# Editing a nanobody against a bacterial heavy-metal-associated domain

The target is a bacterial heavy-metal-associated domain-containing protein.

Target sequence: MNDTALKNKVIQTLLDIIPHLEIAHHIPGRIRLRISFSGIESLQGVDLGNHVNQIPGILSVRVNALALSAVVEYDPERLDPGLWEALAGLKDRPEQTKEVVDRLLALWG

Starting nanobody, numbered sequentially along the chain: QVQLVESGGGSVQPGGSLRLSCVVSGYTFSINATGWFRQVPGKGLEWVSGIDRRSGYTYYADSVKGRFTISQDNAKNTVYLQMNSLKPEDTAMYYCAAVRIPPGTFTWYLYWGKGTQVTVSS

All structures and effects on binding described here come from a prediction model, so they are informed guesses and not measurements.

1. A33S, in the nanobody's CDR1, leaves computed binding about the same. Alanine rests against the target's L66, and serine keeps that contact while adding a hydrogen bond to the L66 backbone. The binder's D52 also gains a hydrogen bond to target N64, but its L110 trades target I40 and E41 for F37. The gains and losses may cancel, and the parent sequence keeps alanine.

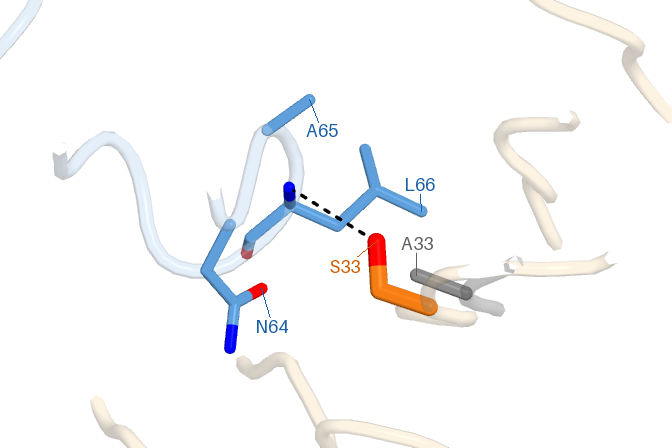
A33S beside target N64, A65 and L66, with the old side chain in gray, the new one in orange and the target's residues in blue. Here and below, any dashes link polar atoms that lie close in one sampled model; a bond that most other predictions lack is treated as absent in the text.

2. G50A, in CDR2, is predicted to strengthen binding. Glycine only grazes the target's L66, whereas alanine's methyl group sits against it, probably filling a small gap beside the hydrophobic side chain. The binder's Y59 also picks up a hydrogen bond to target N64. This variant becomes the parent sequence.

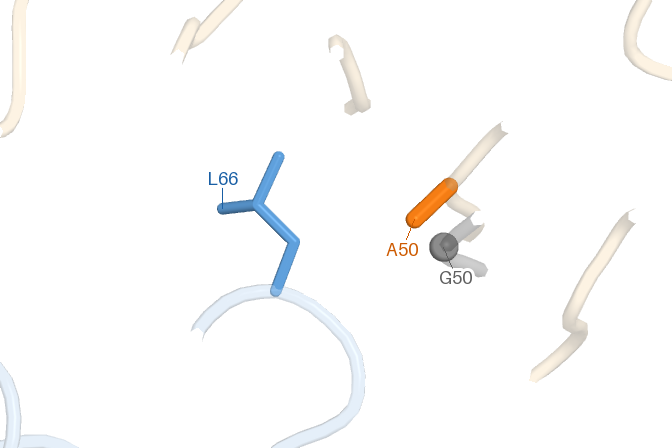
G50A and the target's L66.

3. With T107I, in CDR3, computed binding hardly moves. Threonine lies against G45 in a target loop, and isoleucine reaches D47 as well, while the binder's neighboring F106 loses touch with target L48. Both residues branch close to the backbone, and swapping a hydroxyl for more hydrocarbon seems to matter little here. Threonine stays.

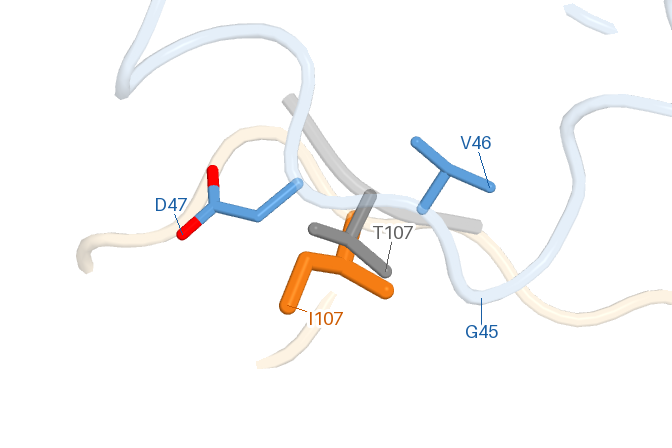
T107I next to target G45, V46 and D47.

4. F106S, also in CDR3, makes no real difference to computed binding. Phenylalanine leans on the target's L48, G49 and V61, while serine merely brushes the stretch from V46 to G49. That so large a ring can go without a penalty suggests it contributes less than its contacts imply. The edit is not kept.

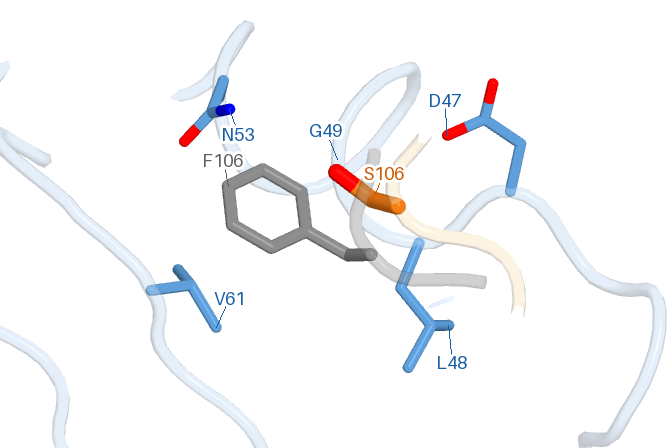
F106S among target D47, L48, G49, N53 and V61.

5. The CDR3 pair I101V/L110F is predicted to weaken binding sharply. In the parent sequence, I101 only skims target V63, while L110 touches target E41 and Q44 and hydrogen-bonds to Q44 through its backbone. The model cannot place the variant reliably, so its new contacts are unknown. A rigid ring at 110 might crowd the target, but the effects of the two edits cannot be separated. Both are dropped.

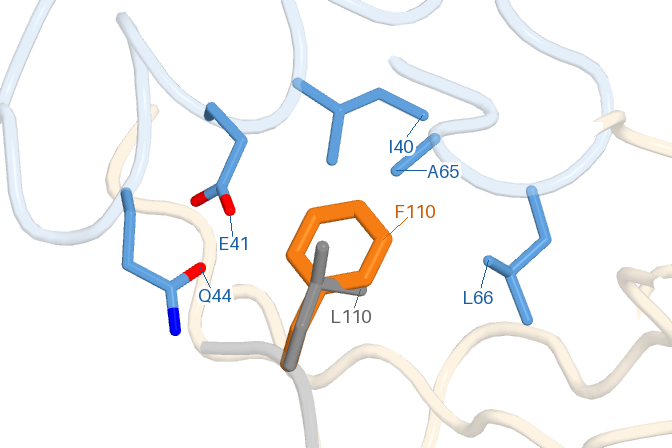
L110F with target I40, E41, Q44, A65 and L66.

6. Computed binding goes down with Y59S, in CDR2. Tyrosine hydrogen-bonds to the target's N64 and rests on A67, and the serine variant has no trustworthy docked structure. Serine still has a hydroxyl, but it is probably too short to cover the surface that the ring does. The parent sequence is unchanged.

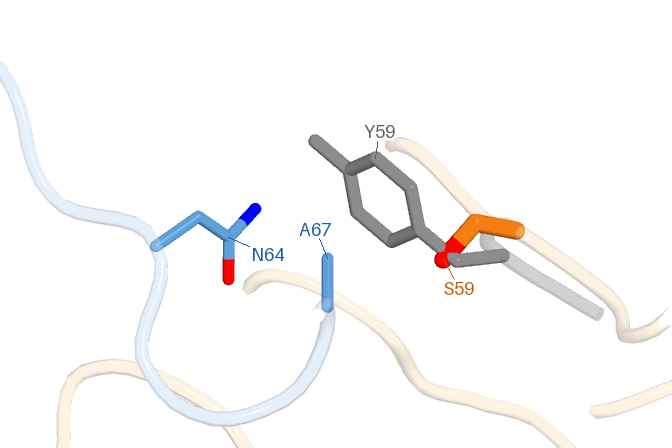
Y59S near target N64 and A67.

7. T107Y is predicted to weaken binding. The threonine it replaces sits against target G45, and the model is unsure how the variant meets the target. Since isoleucine is tolerated here, the likelier problem is the size or shape of tyrosine's ring and not the loss of threonine itself. The edit is discarded.

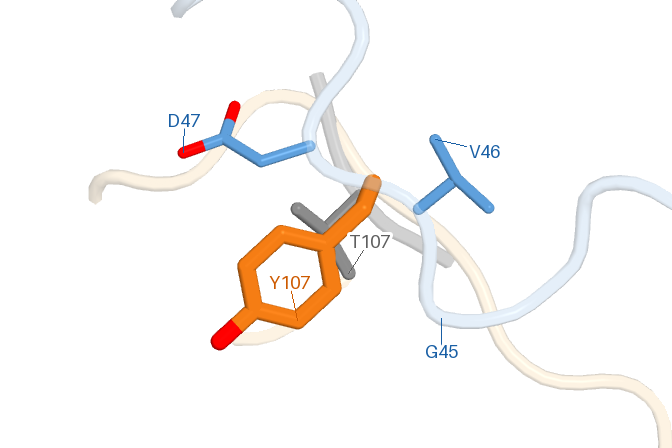
T107Y alongside target G45, V46 and D47.

8. With V99D/W108Y, both in CDR3, computed binding falls steeply. V99 touches target L66 in the parent sequence. W108 nestles among target I40, L43, Q44, L48, V63 and A65, hydrogen-bonds to the I40 backbone, and pairs its own backbone with that of G45. No dependable arrangement emerges for the variant. Tyrosine may fit this largely hydrophobic pocket poorly, and a short, charged aspartate may be costly to bury, but neither edit can be singled out. Neither is carried forward.

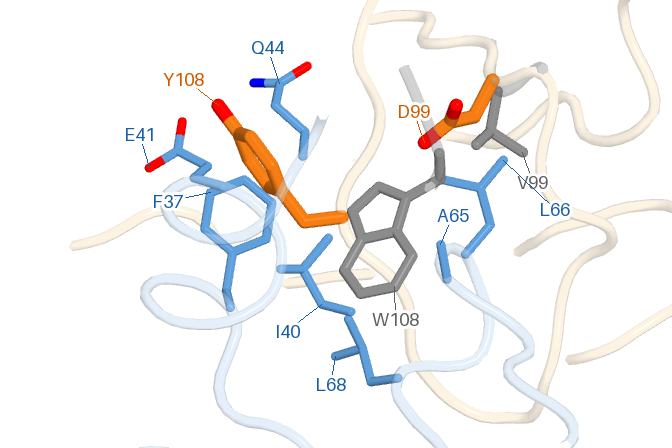
W108Y and V99D, laid onto the parent sequence's pose, with target F37, I40, E41, Q44, A65, L66 and L68.

9. F106I makes computed binding go up. Isoleucine touches the same target residues as phenylalanine, L48, G49 and V61, and its backbone now forms a hydrogen bond with the backbone of L48. A compact, branched side chain may let the loop settle closer while still covering the hydrophobic patch, a combination that neither phenylalanine nor serine achieves. The parent sequence now carries G50A/F106I.

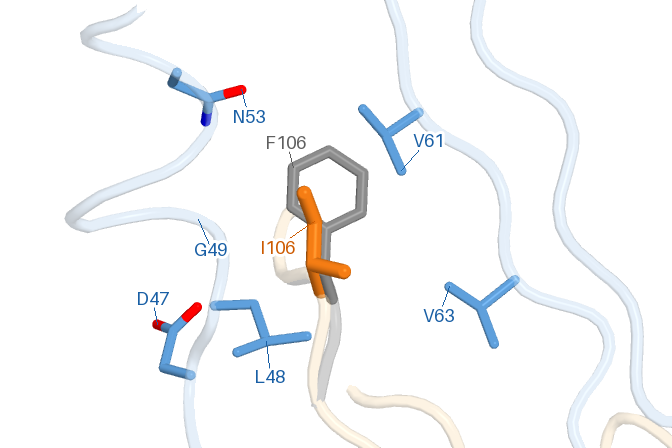
F106I surrounded by target D47, L48, G49, N53, V61 and V63.

10. W108F is predicted to weaken binding severely. Tryptophan fills the pocket running from target I40 and L43 across to V63 and A65, and with phenylalanine the model finds no convincing way to dock the nanobody. The smaller ring has no NH group to donate to the I40 backbone, so both fit and hydrogen bonding probably suffer. As a lone edit, it shows that changing W108 is enough to cause a large computed loss. Tryptophan stays.

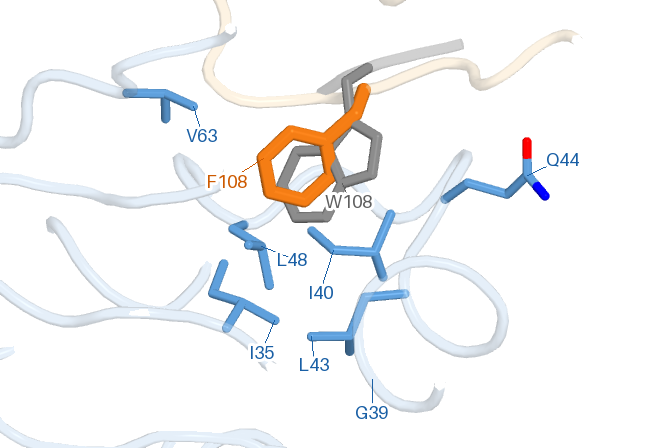
W108F amid target I35, G39, I40, L43, Q44, L48 and V63.

11. Y59T sends computed binding down a long way. As with serine, the variant cannot be positioned with confidence, leaving no sign of what replaces tyrosine's contacts with target N64 and A67. A small side chain with a hydroxyl again looks like a poor substitute for a broad ring, though the contacts do not explain why threonine fares worse than serine. The edit is set aside.

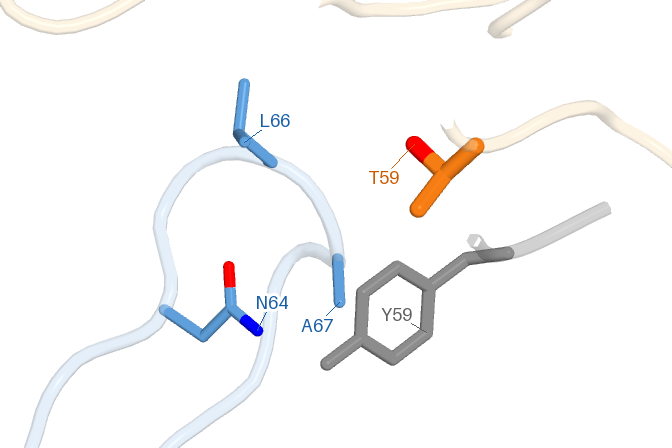
Y59T with target N64, L66 and A67.

12. Y59W is predicted to strengthen binding. Tryptophan gives up tyrosine's hydrogen bond to target N64 and instead lies against both N64 and A67. Taken with the serine and threonine variants, this suggests that the position needs a wide aromatic surface more than a hydroxyl. Y59W joins the parent sequence.

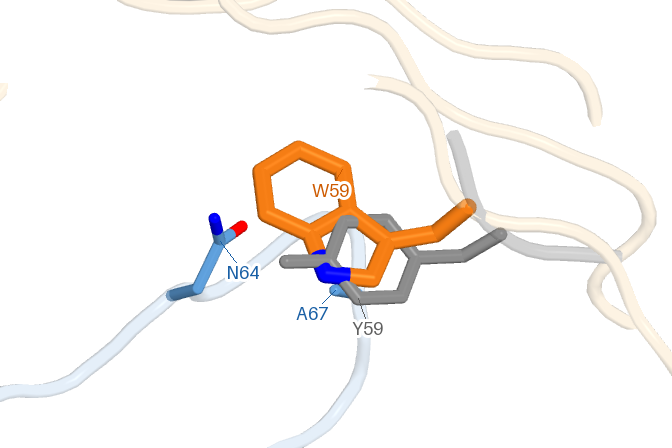
Y59W beside target N64 and A67.

13. Computed binding drops heavily with A33L/I106L. A33 is by now only in glancing contact with target L66, and leucine presses against it properly. At 106, leucine still meets target L48, G49 and V61, but the backbone hydrogen bond to L48 disappears. That loss could matter, as could extra bulk at 33, but the blame cannot be assigned to either edit. Both are left out.

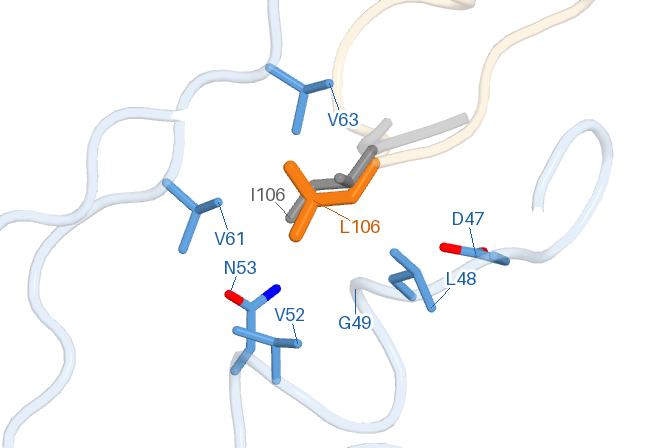
I106L among target D47, L48, G49, V52, N53, V61 and V63.

14. With V99E/I101K, computed binding goes up. Where valine simply touches target L66, glutamate lies along A65 and L66 and hydrogen-bonds to their backbone. Lysine at 101, like isoleucine before it, scarcely reaches target V63, and the binder's A33 and L110 both gain contact with L66. Glutamate's carboxylate is well suited to accepting hydrogen bonds from backbone NH groups and offers a plausible explanation, though its share of the gain is not tested separately. Both edits enter the parent sequence.

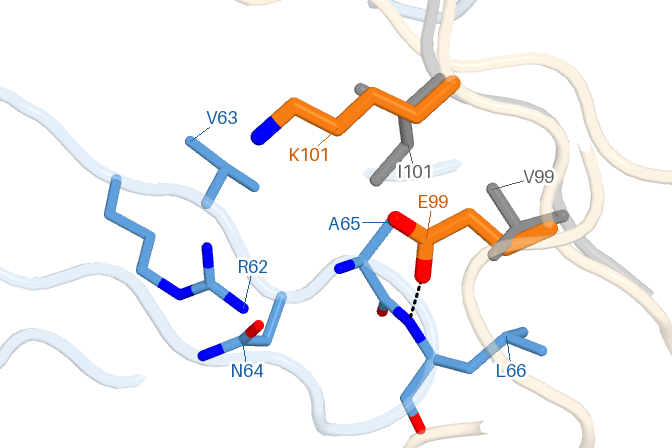
V99E and I101K with target R62, V63, N64, A65 and L66.

15. W108F, now on the updated parent sequence, is predicted to weaken binding. Phenylalanine stays in the pocket and keeps the backbone pairing with target G45, but loses the hydrogen bond to I40 and the contact with L48. Elsewhere, the binder's I106 loses its backbone bond to target L48, W47 leaves target A67, and W59 no longer touches target N64. New hydrogen bonds from the binder's K101 and T107 to the backbone of target V63 and V46, respectively, apparently do not compensate. The penalty is milder than before, but W108 is retained.

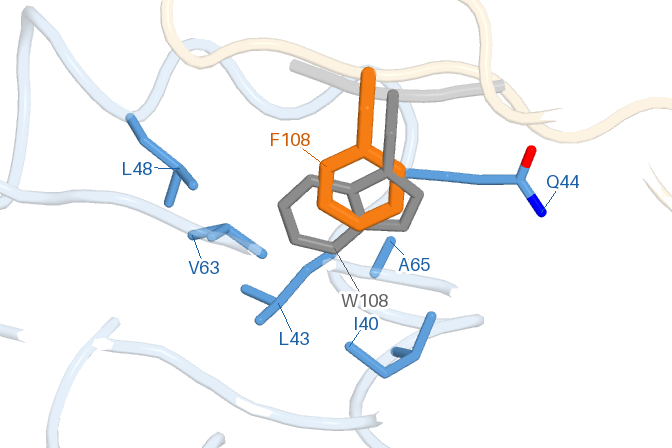
W108F with target I40, L43, Q44, L48, V63 and A65.

16. Y109W, in CDR3, makes computed binding go down. Either ring rests on target G45, so the larger one reaches no new partner. The binder's T107 gains a hydrogen bond to the target's V46 backbone, but I106 loses its backbone bond to target L48 and W47 loses contact with target A67. The added bulk may nudge the loop out of place. Tyrosine is kept.

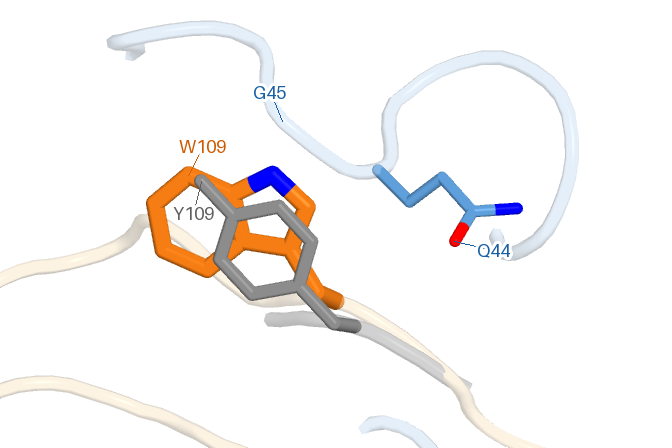
Y109W next to target Q44 and G45.

17. I106G is predicted to weaken binding. Glycine forms a backbone hydrogen bond to target D47, but gives up isoleucine's bond to L48 and its contacts with L48, G49 and V61. The binder's L110 gains target F37, while W47 loses target A67. With no side chain, the position leaves the hydrophobic patch uncovered and probably loosens the loop. Isoleucine remains.

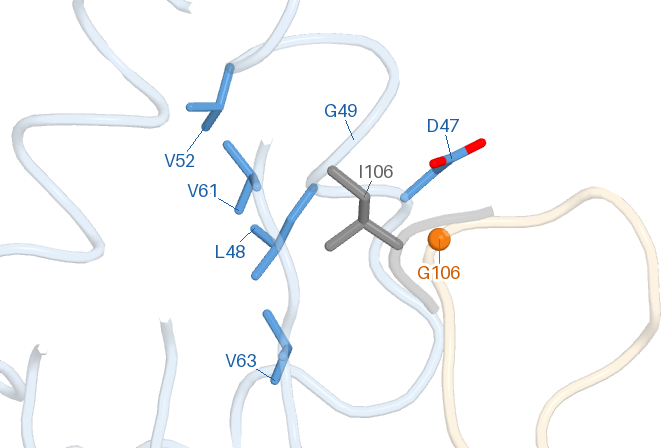
I106G near target D47, L48, G49, V52, V61 and V63.

The best design is the parent sequence established in variant 14, carrying G50A/Y59W/V99E/I101K/F106I. It is predicted to bind far more strongly than the starting nanobody, and the model is moderately confident of its interface.

Final sequence: QVQLVESGGGSVQPGGSLRLSCVVSGYTFSINATGWFRQVPGKGLEWVSAIDRRSGYTWYADSVKGRFTISQDNAKNTVYLQMNSLKPEDTAMYYCAAERKPPGTITWYLYWGKGTQVTVSS

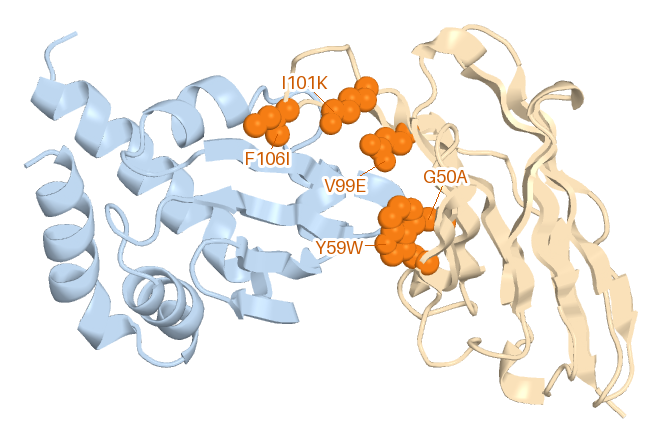
The whole final complex, with the target in pale blue, the nanobody in pale orange and the side chains that differ from the start as orange spheres.

For this target, the predictions favor a CDR3 that follows the stretch from Q44 to G49, anchored by tryptophan at binder position 108. That side chain both fills a hydrophobic pocket and hydrogen-bonds to the target's I40 backbone. Beside it, they favor isoleucine at 106, which covers target L48, G49 and V61 while pairing backbones with L48. Threonine or isoleucine serves at 107, and tyrosine is preferred to tryptophan at 109.

The other focus is the target's N64 to L68 segment. Here the predictions favor alanine over glycine at binder position 50, against L66, and a large aromatic at 59, with tryptophan the best of those tried. Glutamate at 99, tested only together with lysine at 101, supplies hydrogen bonds to the target's backbone. The nanobody's framework completes the interface without any edits: its F37, L45 and W112 gather around the target's F37, and its W47 meets target L66, A67 and L68.

The predictions argue against shrinking W108, placing small polar residues at 59, using glycine at 106, or putting bulkier rings at 107 and 109. They also disfavor I101V/L110F, V99D/W108Y and A33L/I106L as pairs. An added hydrogen bond does not by itself raise computed binding, and the most promising ones come with a side chain that also fits the surface beneath it.